# Fitting a nanobody to a MurR/RpiR family regulator

This site asks a binder to cover exposed hydrophobic side chains while accommodating the positive charges beside them. The target, a MurR/RpiR family transcriptional regulator from Mesorhizobium, presents phenylalanine and methionine next to an arginine-rich helix, and arginine is costly to remove from water without a polar partner. All structures and binding outcomes here come from computation, not from measurement.

Target sequence: MANVELLAARPVSQRPMPARNGRPTPPPTLVAALASGPKLVAKHPALGDFLRSRWADAAFMTATGMAEATGLPTTTLIRLLAALGYPNFRSFRDTVRAQLRST

Starting nanobody sequence: DVQLVESGGGLVQPGGSLRLSCAASGFTLSNYNNGWFRQAPGKEREFIGAISLEDLDIFYAVSVKGRFTISRDNSKNTLYLQMNSLRPEDTAVYYCAAIEEVRRRGGVQYYWGQGTLVTVSS

Numbering is sequential along each chain and follows no antibody scheme. Initially, the binder's CDR2 loop faces target Arg93 and Arg97, CDR3 runs past target Met61, Thr62 and Glu68, and all the CDRs meet at target Phe60. Each mutant is made from the running best and compared with it.

## CDR3 at target Thr62

The first mutant carries tyrosine in place of Glu101 and leucine in place of Tyr111. Binder Glu101 lies against target Met61 and Thr62, hydrogen-bonding to the threonine's backbone and side chain, while Tyr111 touches target Arg10. Predicted binding is greatly reduced, and no reliable pose emerges. Either substitution could be responsible.

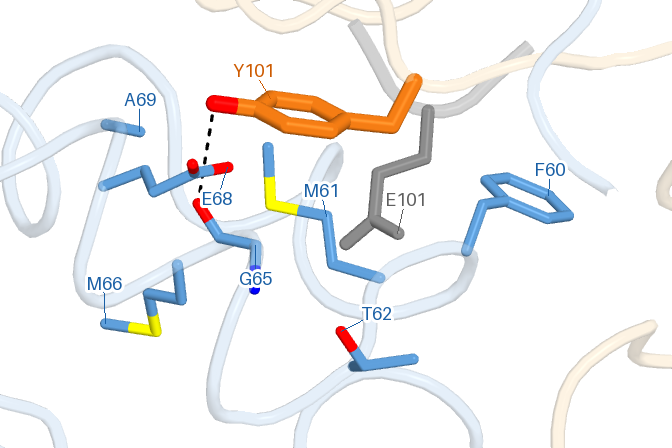
Tyrosine in place of Glu101 near target Phe60, Met61 and Thr62, with the old side chain gray, the new one orange and target residues blue. Here and below, any dashes link polar atoms that lie close in one sampled model; some don't hold up in repeat predictions, and the text doesn't count them.

Tyrosine in place of Glu101 now appears alone, changing the same partner of target Thr62. This too is predicted to diminish binding severely, leaving the binder's placement uncertain. The substitution is therefore sufficient for the loss, probably because a bulky phenol cannot reproduce the carboxylate's hydrogen bonds.

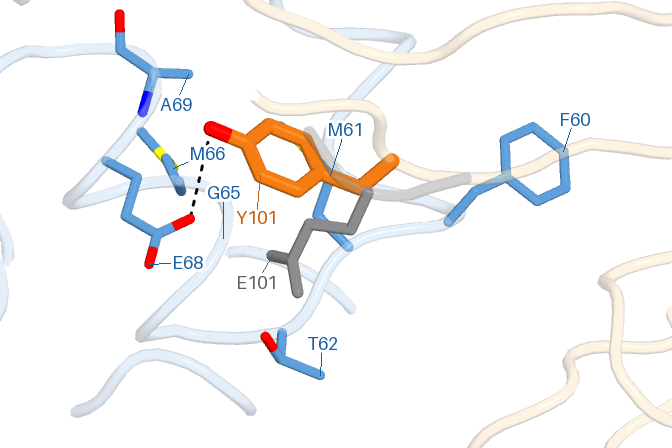
Tyrosine in place of Glu101, with target Met61, Thr62 and Gly65.

## CDR2 at target Arg97, and the neighboring loops

The next mutant has threonine in place of Ser52 and leucine in place of Arg105. Binder Ser52 hydrogen-bonds to target Arg97, whereas Arg105 only grazes target Arg54 and Ala69. The pair is superior by the score and becomes the running best.

Thr52 rests against target Phe60 and Arg97, and Leu105 brushes target Arg54. Binder Glu44, Phe59 and Trp112 gain contacts with target Gly22, Leu100 and Gln14, respectively. The added methyl may improve packing, and removing a positive charge near target Arg54 may ease repulsion, but the contributions cannot be separated.

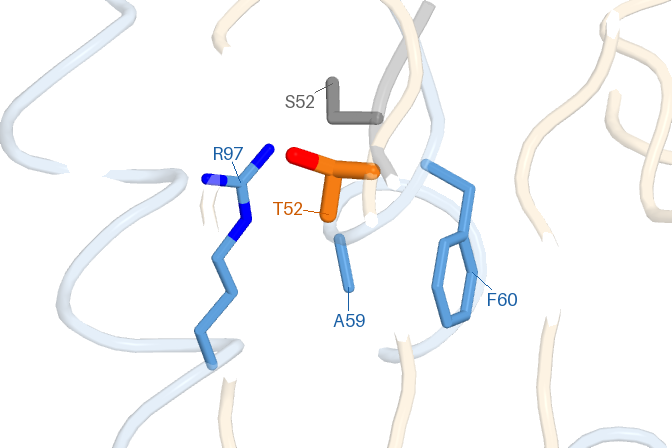
Threonine in place of Ser52, beside target Ala59, Phe60 and Arg97.

Phenylalanine in place of Gly26 changes a CDR1 residue with no persistent target contact. Predicted binding is essentially unchanged, and glycine stays. The ring finds no lasting partner either, which may explain the indifference, although binder Glu44 loses target Gly22 and binder Glu54 loses its salt bridge to target Arg93.

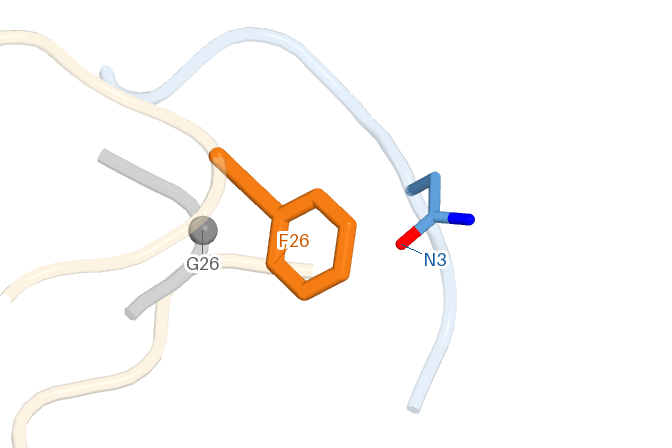
Phenylalanine in place of Gly26, with target Asn3.

Methionine in place of Glu101 exchanges the carboxylate that bonds to target Thr62 for a thioether. By the score, this mutant is far inferior, and it has no dependable pose. Methionine is flexible and close to glutamate in size, so the result suggests that filling the space is insufficient without strong hydrogen-bond acceptors.

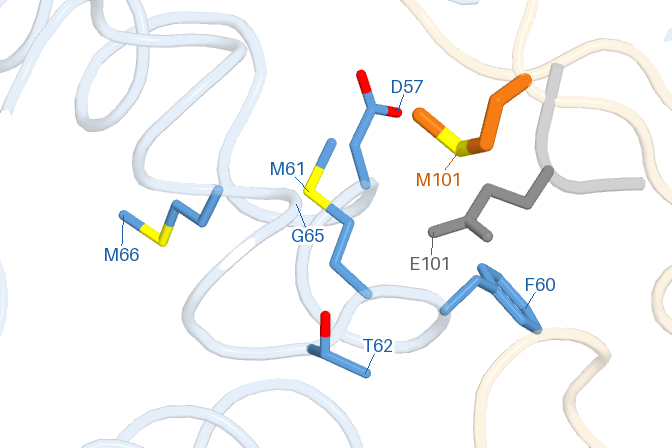
Methionine in place of Glu101, near target Phe60, Met61 and Thr62.

## Target Arg93 and the N-terminal segment

Aspartate in place of Glu54 shortens a CDR2 side chain that touches target Thr62 and forms a salt bridge with target Arg93. The substitution is predicted to boost binding and is carried forward. Asp54 keeps the same partners, while binder Trp112 loses target Gln14. The contacts do not explain the gain, though a shorter acid may give up less freedom on pairing.

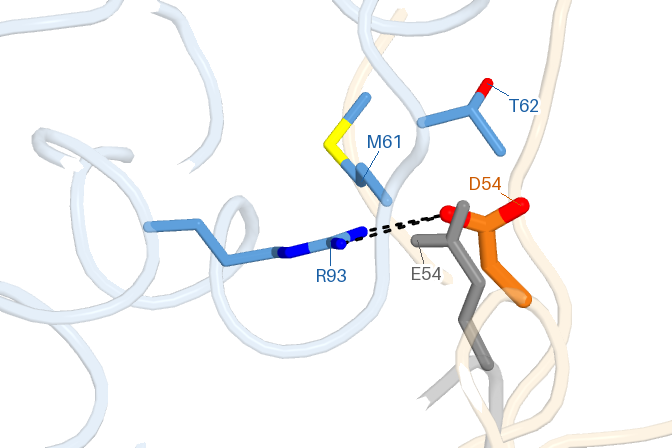
Aspartate in place of Glu54, with target Met61, Thr62 and Arg93.

Phenylalanine in place of Tyr32 removes the hydroxyl from a CDR1 ring that leans on target Leu6. Predicted binding stays about level, so the running best keeps tyrosine. Phe32 still meets that leucine, suggesting that the hydroxyl is dispensable. Binder Phe27 reaches target Ala9, and binder Thr28 and Asn31 hydrogen-bond to target Glu5, without evident benefit.

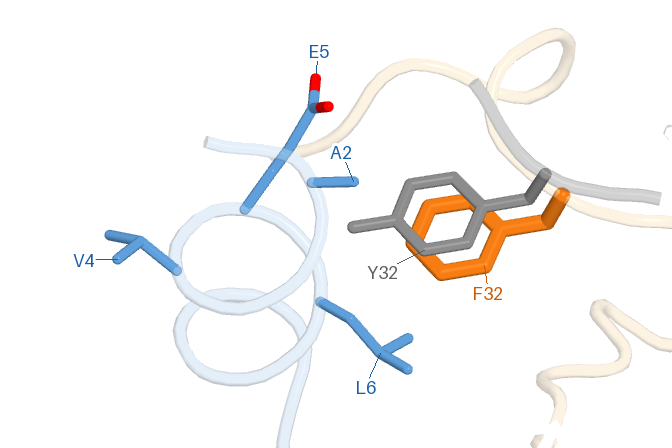
Phenylalanine in place of Tyr32, near target Val4, Glu5 and Leu6.

## Charge pairs at target Glu68 and the arginine helix

Aspartate in place of Glu101 comes with histidine in place of Arg103. In the running best, Glu101 touches target Met61 and Gly65 as well as bonding to target Thr62, and Arg103 forms a salt bridge with target Glu68. Predicted binding is reduced.

Asp101 retains target Met61 and the bond to the Thr62 backbone, but misses the threonine's side chain. His103 touches target Gly65 and hydrogen-bonds to target Glu68. The acid's shorter reach, the lost salt bridge or both may account for the decline.

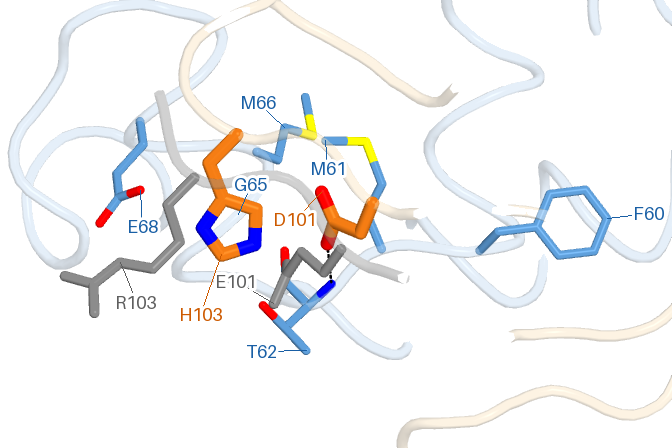
Aspartate in place of Glu101 and histidine in place of Arg103, with target Met61, Thr62, Gly65 and Glu68.

Another mutant combines glycine in place of Asp55 with asparagine in place of Arg103. Binder Asp55 pairs with target Arg93 and Arg97, and Arg103 with target Glu68. Together the substitutions are predicted to diminish binding sharply, and the complex cannot be modelled with confidence. Lost charge pairing in both loops is a plausible cause, and glycine may also loosen CDR2.

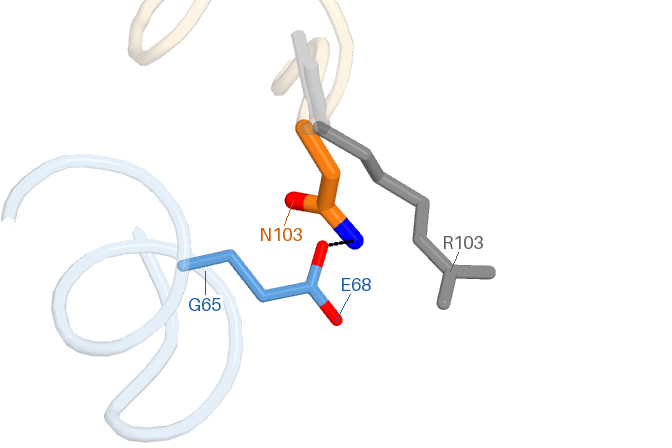
Asparagine in place of Arg103, beside target Gly65 and Glu68.

## Around target Phe60

Valine in place of Asn33 alters a CDR1 residue that both touches target Phe60 and hydrogen-bonds to its backbone. The mutant is far inferior by the score.

Val33 keeps the packing without the hydrogen bond, and the binder shifts. Its Phe47 reaches target Phe60 and its Tyr60 and Lys65 approach target Arg101, while its Thr52 and Phe59 lose target Arg97 and Leu100, respectively. The amide probably sets the binder's alignment in a way that a nonpolar group cannot.

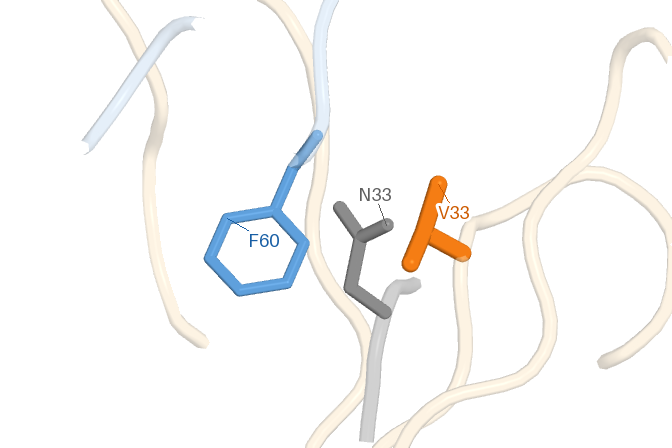
Valine in place of Asn33, next to target Phe60.

In CDR2, glutamate in place of Asp57 accompanies aspartate in place of Phe59. Binder Asp57 forms a salt bridge with target Arg97, and Phe59 nestles among target Phe60, Arg97, Leu100 and Arg101. Predicted binding is much reduced, with no trustworthy pose. Putting a charge where a ring covered nonpolar surface seems costly, although the longer acid at position 57 may contribute.

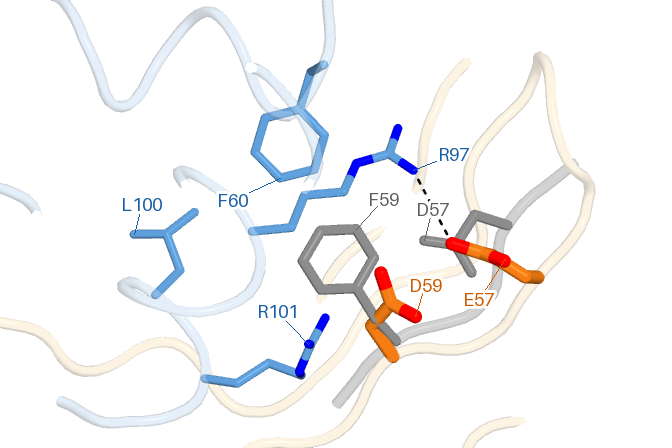
Aspartate in place of Phe59 and glutamate in place of Asp57, with target Phe60, Arg97, Leu100 and Arg101.

## The flanks of CDR3

Isoleucine in place of Glu100 is paired with leucine in place of Tyr110. Binder Glu100 skims target Leu6, and Tyr110 lies against target Met17. The score places this mutant far below the running best.

Ile100 and Leu110 pack against those same partners, binder Val108 gains target Phe60, and binder Asp54 loses target Thr62. These modest changes do not readily explain so large a drop.

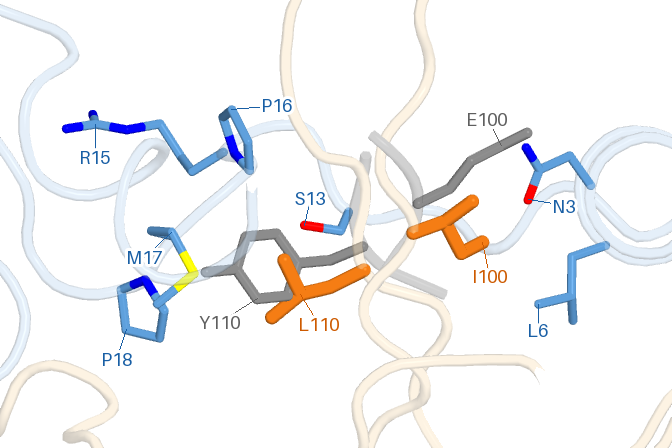
Leucine in place of Tyr110 and isoleucine in place of Glu100, near target Leu6, Pro16 and Met17.

Proline in place of Val108 changes a residue that sits against target Asp57 and Met61. It is predicted to diminish binding greatly, and no convincing pose remains. Proline restricts the backbone and lacks an amide hydrogen, either of which could disturb the fit of CDR3.

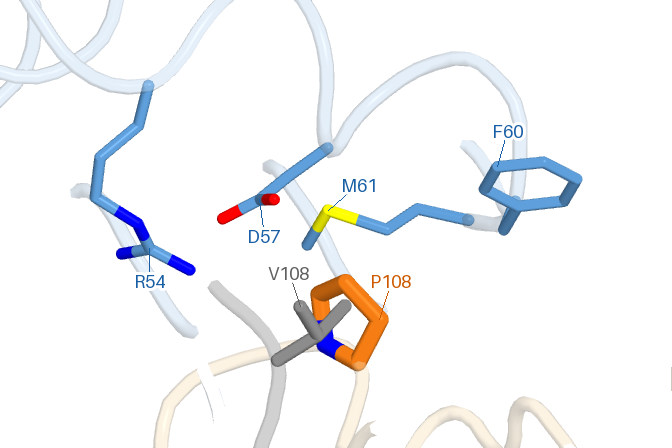
Proline in place of Val108, with target Arg54, Asp57, Phe60 and Met61.

Next come aspartate in place of Arg104 and leucine in place of Tyr111. At this stage, Arg104 has only marginal contact with target Glu68, and Tyr111 rests on target Leu6. Predicted binding is strongly reduced.

In the altered pose, Asp104 has no regular partner and Leu111 meets target Leu7. The framework gains contacts with target Ala19, Asn21 and Arg23, but binder Asp54, Val62 and Tyr110 lose their packing against target Thr62, Arg101 and Met17, respectively. Repulsion from target Glu68 or loss of the ring could drive the movement.

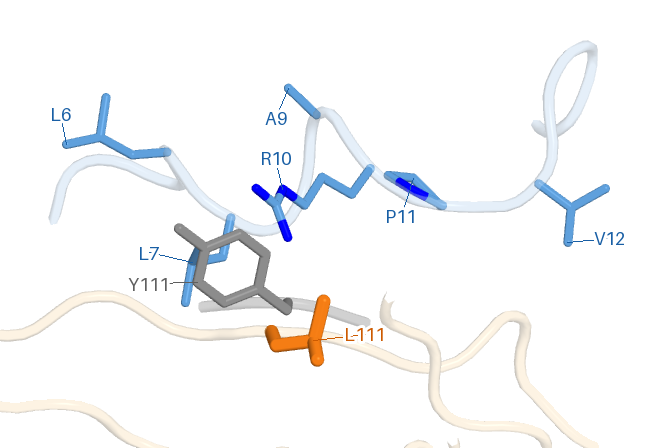
Leucine in place of Tyr111, near target Leu6, Leu7 and Arg10.

## CDR1 together with CDR3

Phenylalanine in place of Tyr32 returns alongside asparagine in place of Glu101. The tyrosine touches target Leu6, and the glutamate engages target Met61, Thr62 and Gly65. This combination is far inferior by the score.

Asn101 keeps only target Met61, Phe32 has no stable contact, and binder Tyr110 loses target Met17. Since Phe32 alone is neutral in the same background, the likely cause is asparagine's failure to hydrogen-bond to target Thr62.

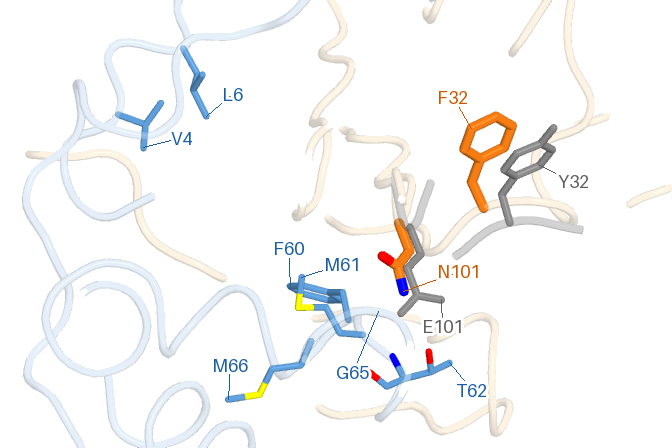
Asparagine in place of Glu101 and phenylalanine in place of Tyr32, with target Leu6, Met61 and Thr62.

Glutamate in place of Phe27 joins glutamine in place of Glu100. Binder Phe27 packs against target Leu6, which Glu100 only brushes. Predicted binding is improved, and this mutant becomes the running best.

Neither new residue holds a consistent target contact. The binder repositions, so that its Tyr60 backbone hydrogen-bonds to target Arg101 and its Tyr110 leaves target Met17. Binder Lys65 also nears that arginine, a potentially repulsive pairing. Releasing the N-terminal segment may allow better seating, but similar contacts with target Arg101 arise in the Val33 mutant, so they cannot alone explain the gain.

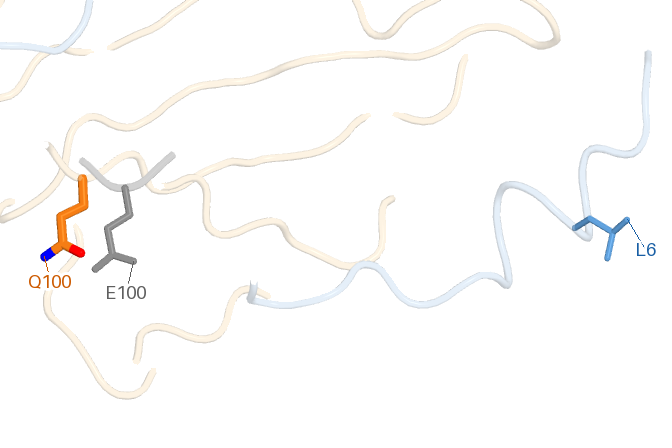
Glutamine in place of Glu100, with target Leu6.

## The charged edges of CDR2 and CDR3

Phenylalanine in place of Asp55 is combined with phenylalanine in place of Arg104. Asp55 now forms salt bridges with target Arg90, Arg93 and Arg97, while Arg104 scarcely reaches target Glu68. The pair is predicted to diminish binding by a wide margin and is not kept.

The pose moves, leaving Phe55 without a lasting partner, although the Phe104 backbone hydrogen-bonds to target Glu68. Binder Asp54, Glu101 and Trp112 lose target Thr62, Gly65 and Met17, respectively. Removing the acid from the arginine cluster is the likeliest cause, though it is not tested alone.

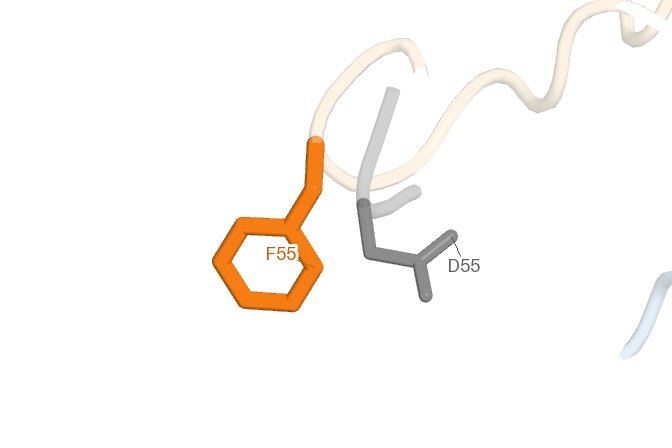
Phenylalanine in place of Asp55, with the old binder laid onto the new pose and no target residue near enough to draw.

## The whole interface

The overall best design carries glutamate in place of Phe27, threonine in place of Ser52, aspartate in place of Glu54, glutamine in place of Glu100 and leucine in place of Arg105. It is far superior to the start by the score, and its interface is predicted with moderate confidence.

Final sequence: DVQLVESGGGLVQPGGSLRLSCAASGETLSNYNNGWFRQAPGKEREFIGAITLDDLDIFYAVSVKGRFTISRDNSKNTLYLQMNSLRPEDTAVYYCAAIQEVRRLGGVQYYWGQGTLVTVSS

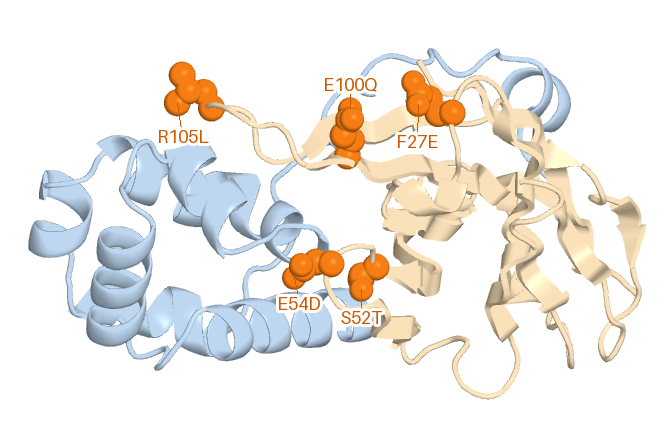
The final complex, with the target pale blue, the binder pale orange and side chains that differ from the start as orange spheres.

The predictions favor an acidic CDR2, with aspartates at binder positions 54, 55 and 57 facing the target's arginine helix. Beside these, binder Ala50, Phe59 and Ile99 cover target Phe60, Phe47 meets target Leu100, and Thr52 rests on target Arg97. The clearest individual preferences are for glutamate at binder position 101, bonding to target Thr62, and asparagine at 33, bonding to the target Phe60 backbone. Valine is preferred to proline at 108, where the final binder's backbone bonds to target Asp57.

The predictions disfavor trading the polar anchors at 33 and 101 for hydrophobic groups and, on evidence from paired substitutions, removing binder Asp55 or Phe59. Extra contacts with the target's N-terminal segment bring no dependable reward. Predicted gains come with conservative changes at binder positions 52 and 54 and certain substitutions at the periphery, while the central hydrogen bonds and CDR2 charge pairs stay in place.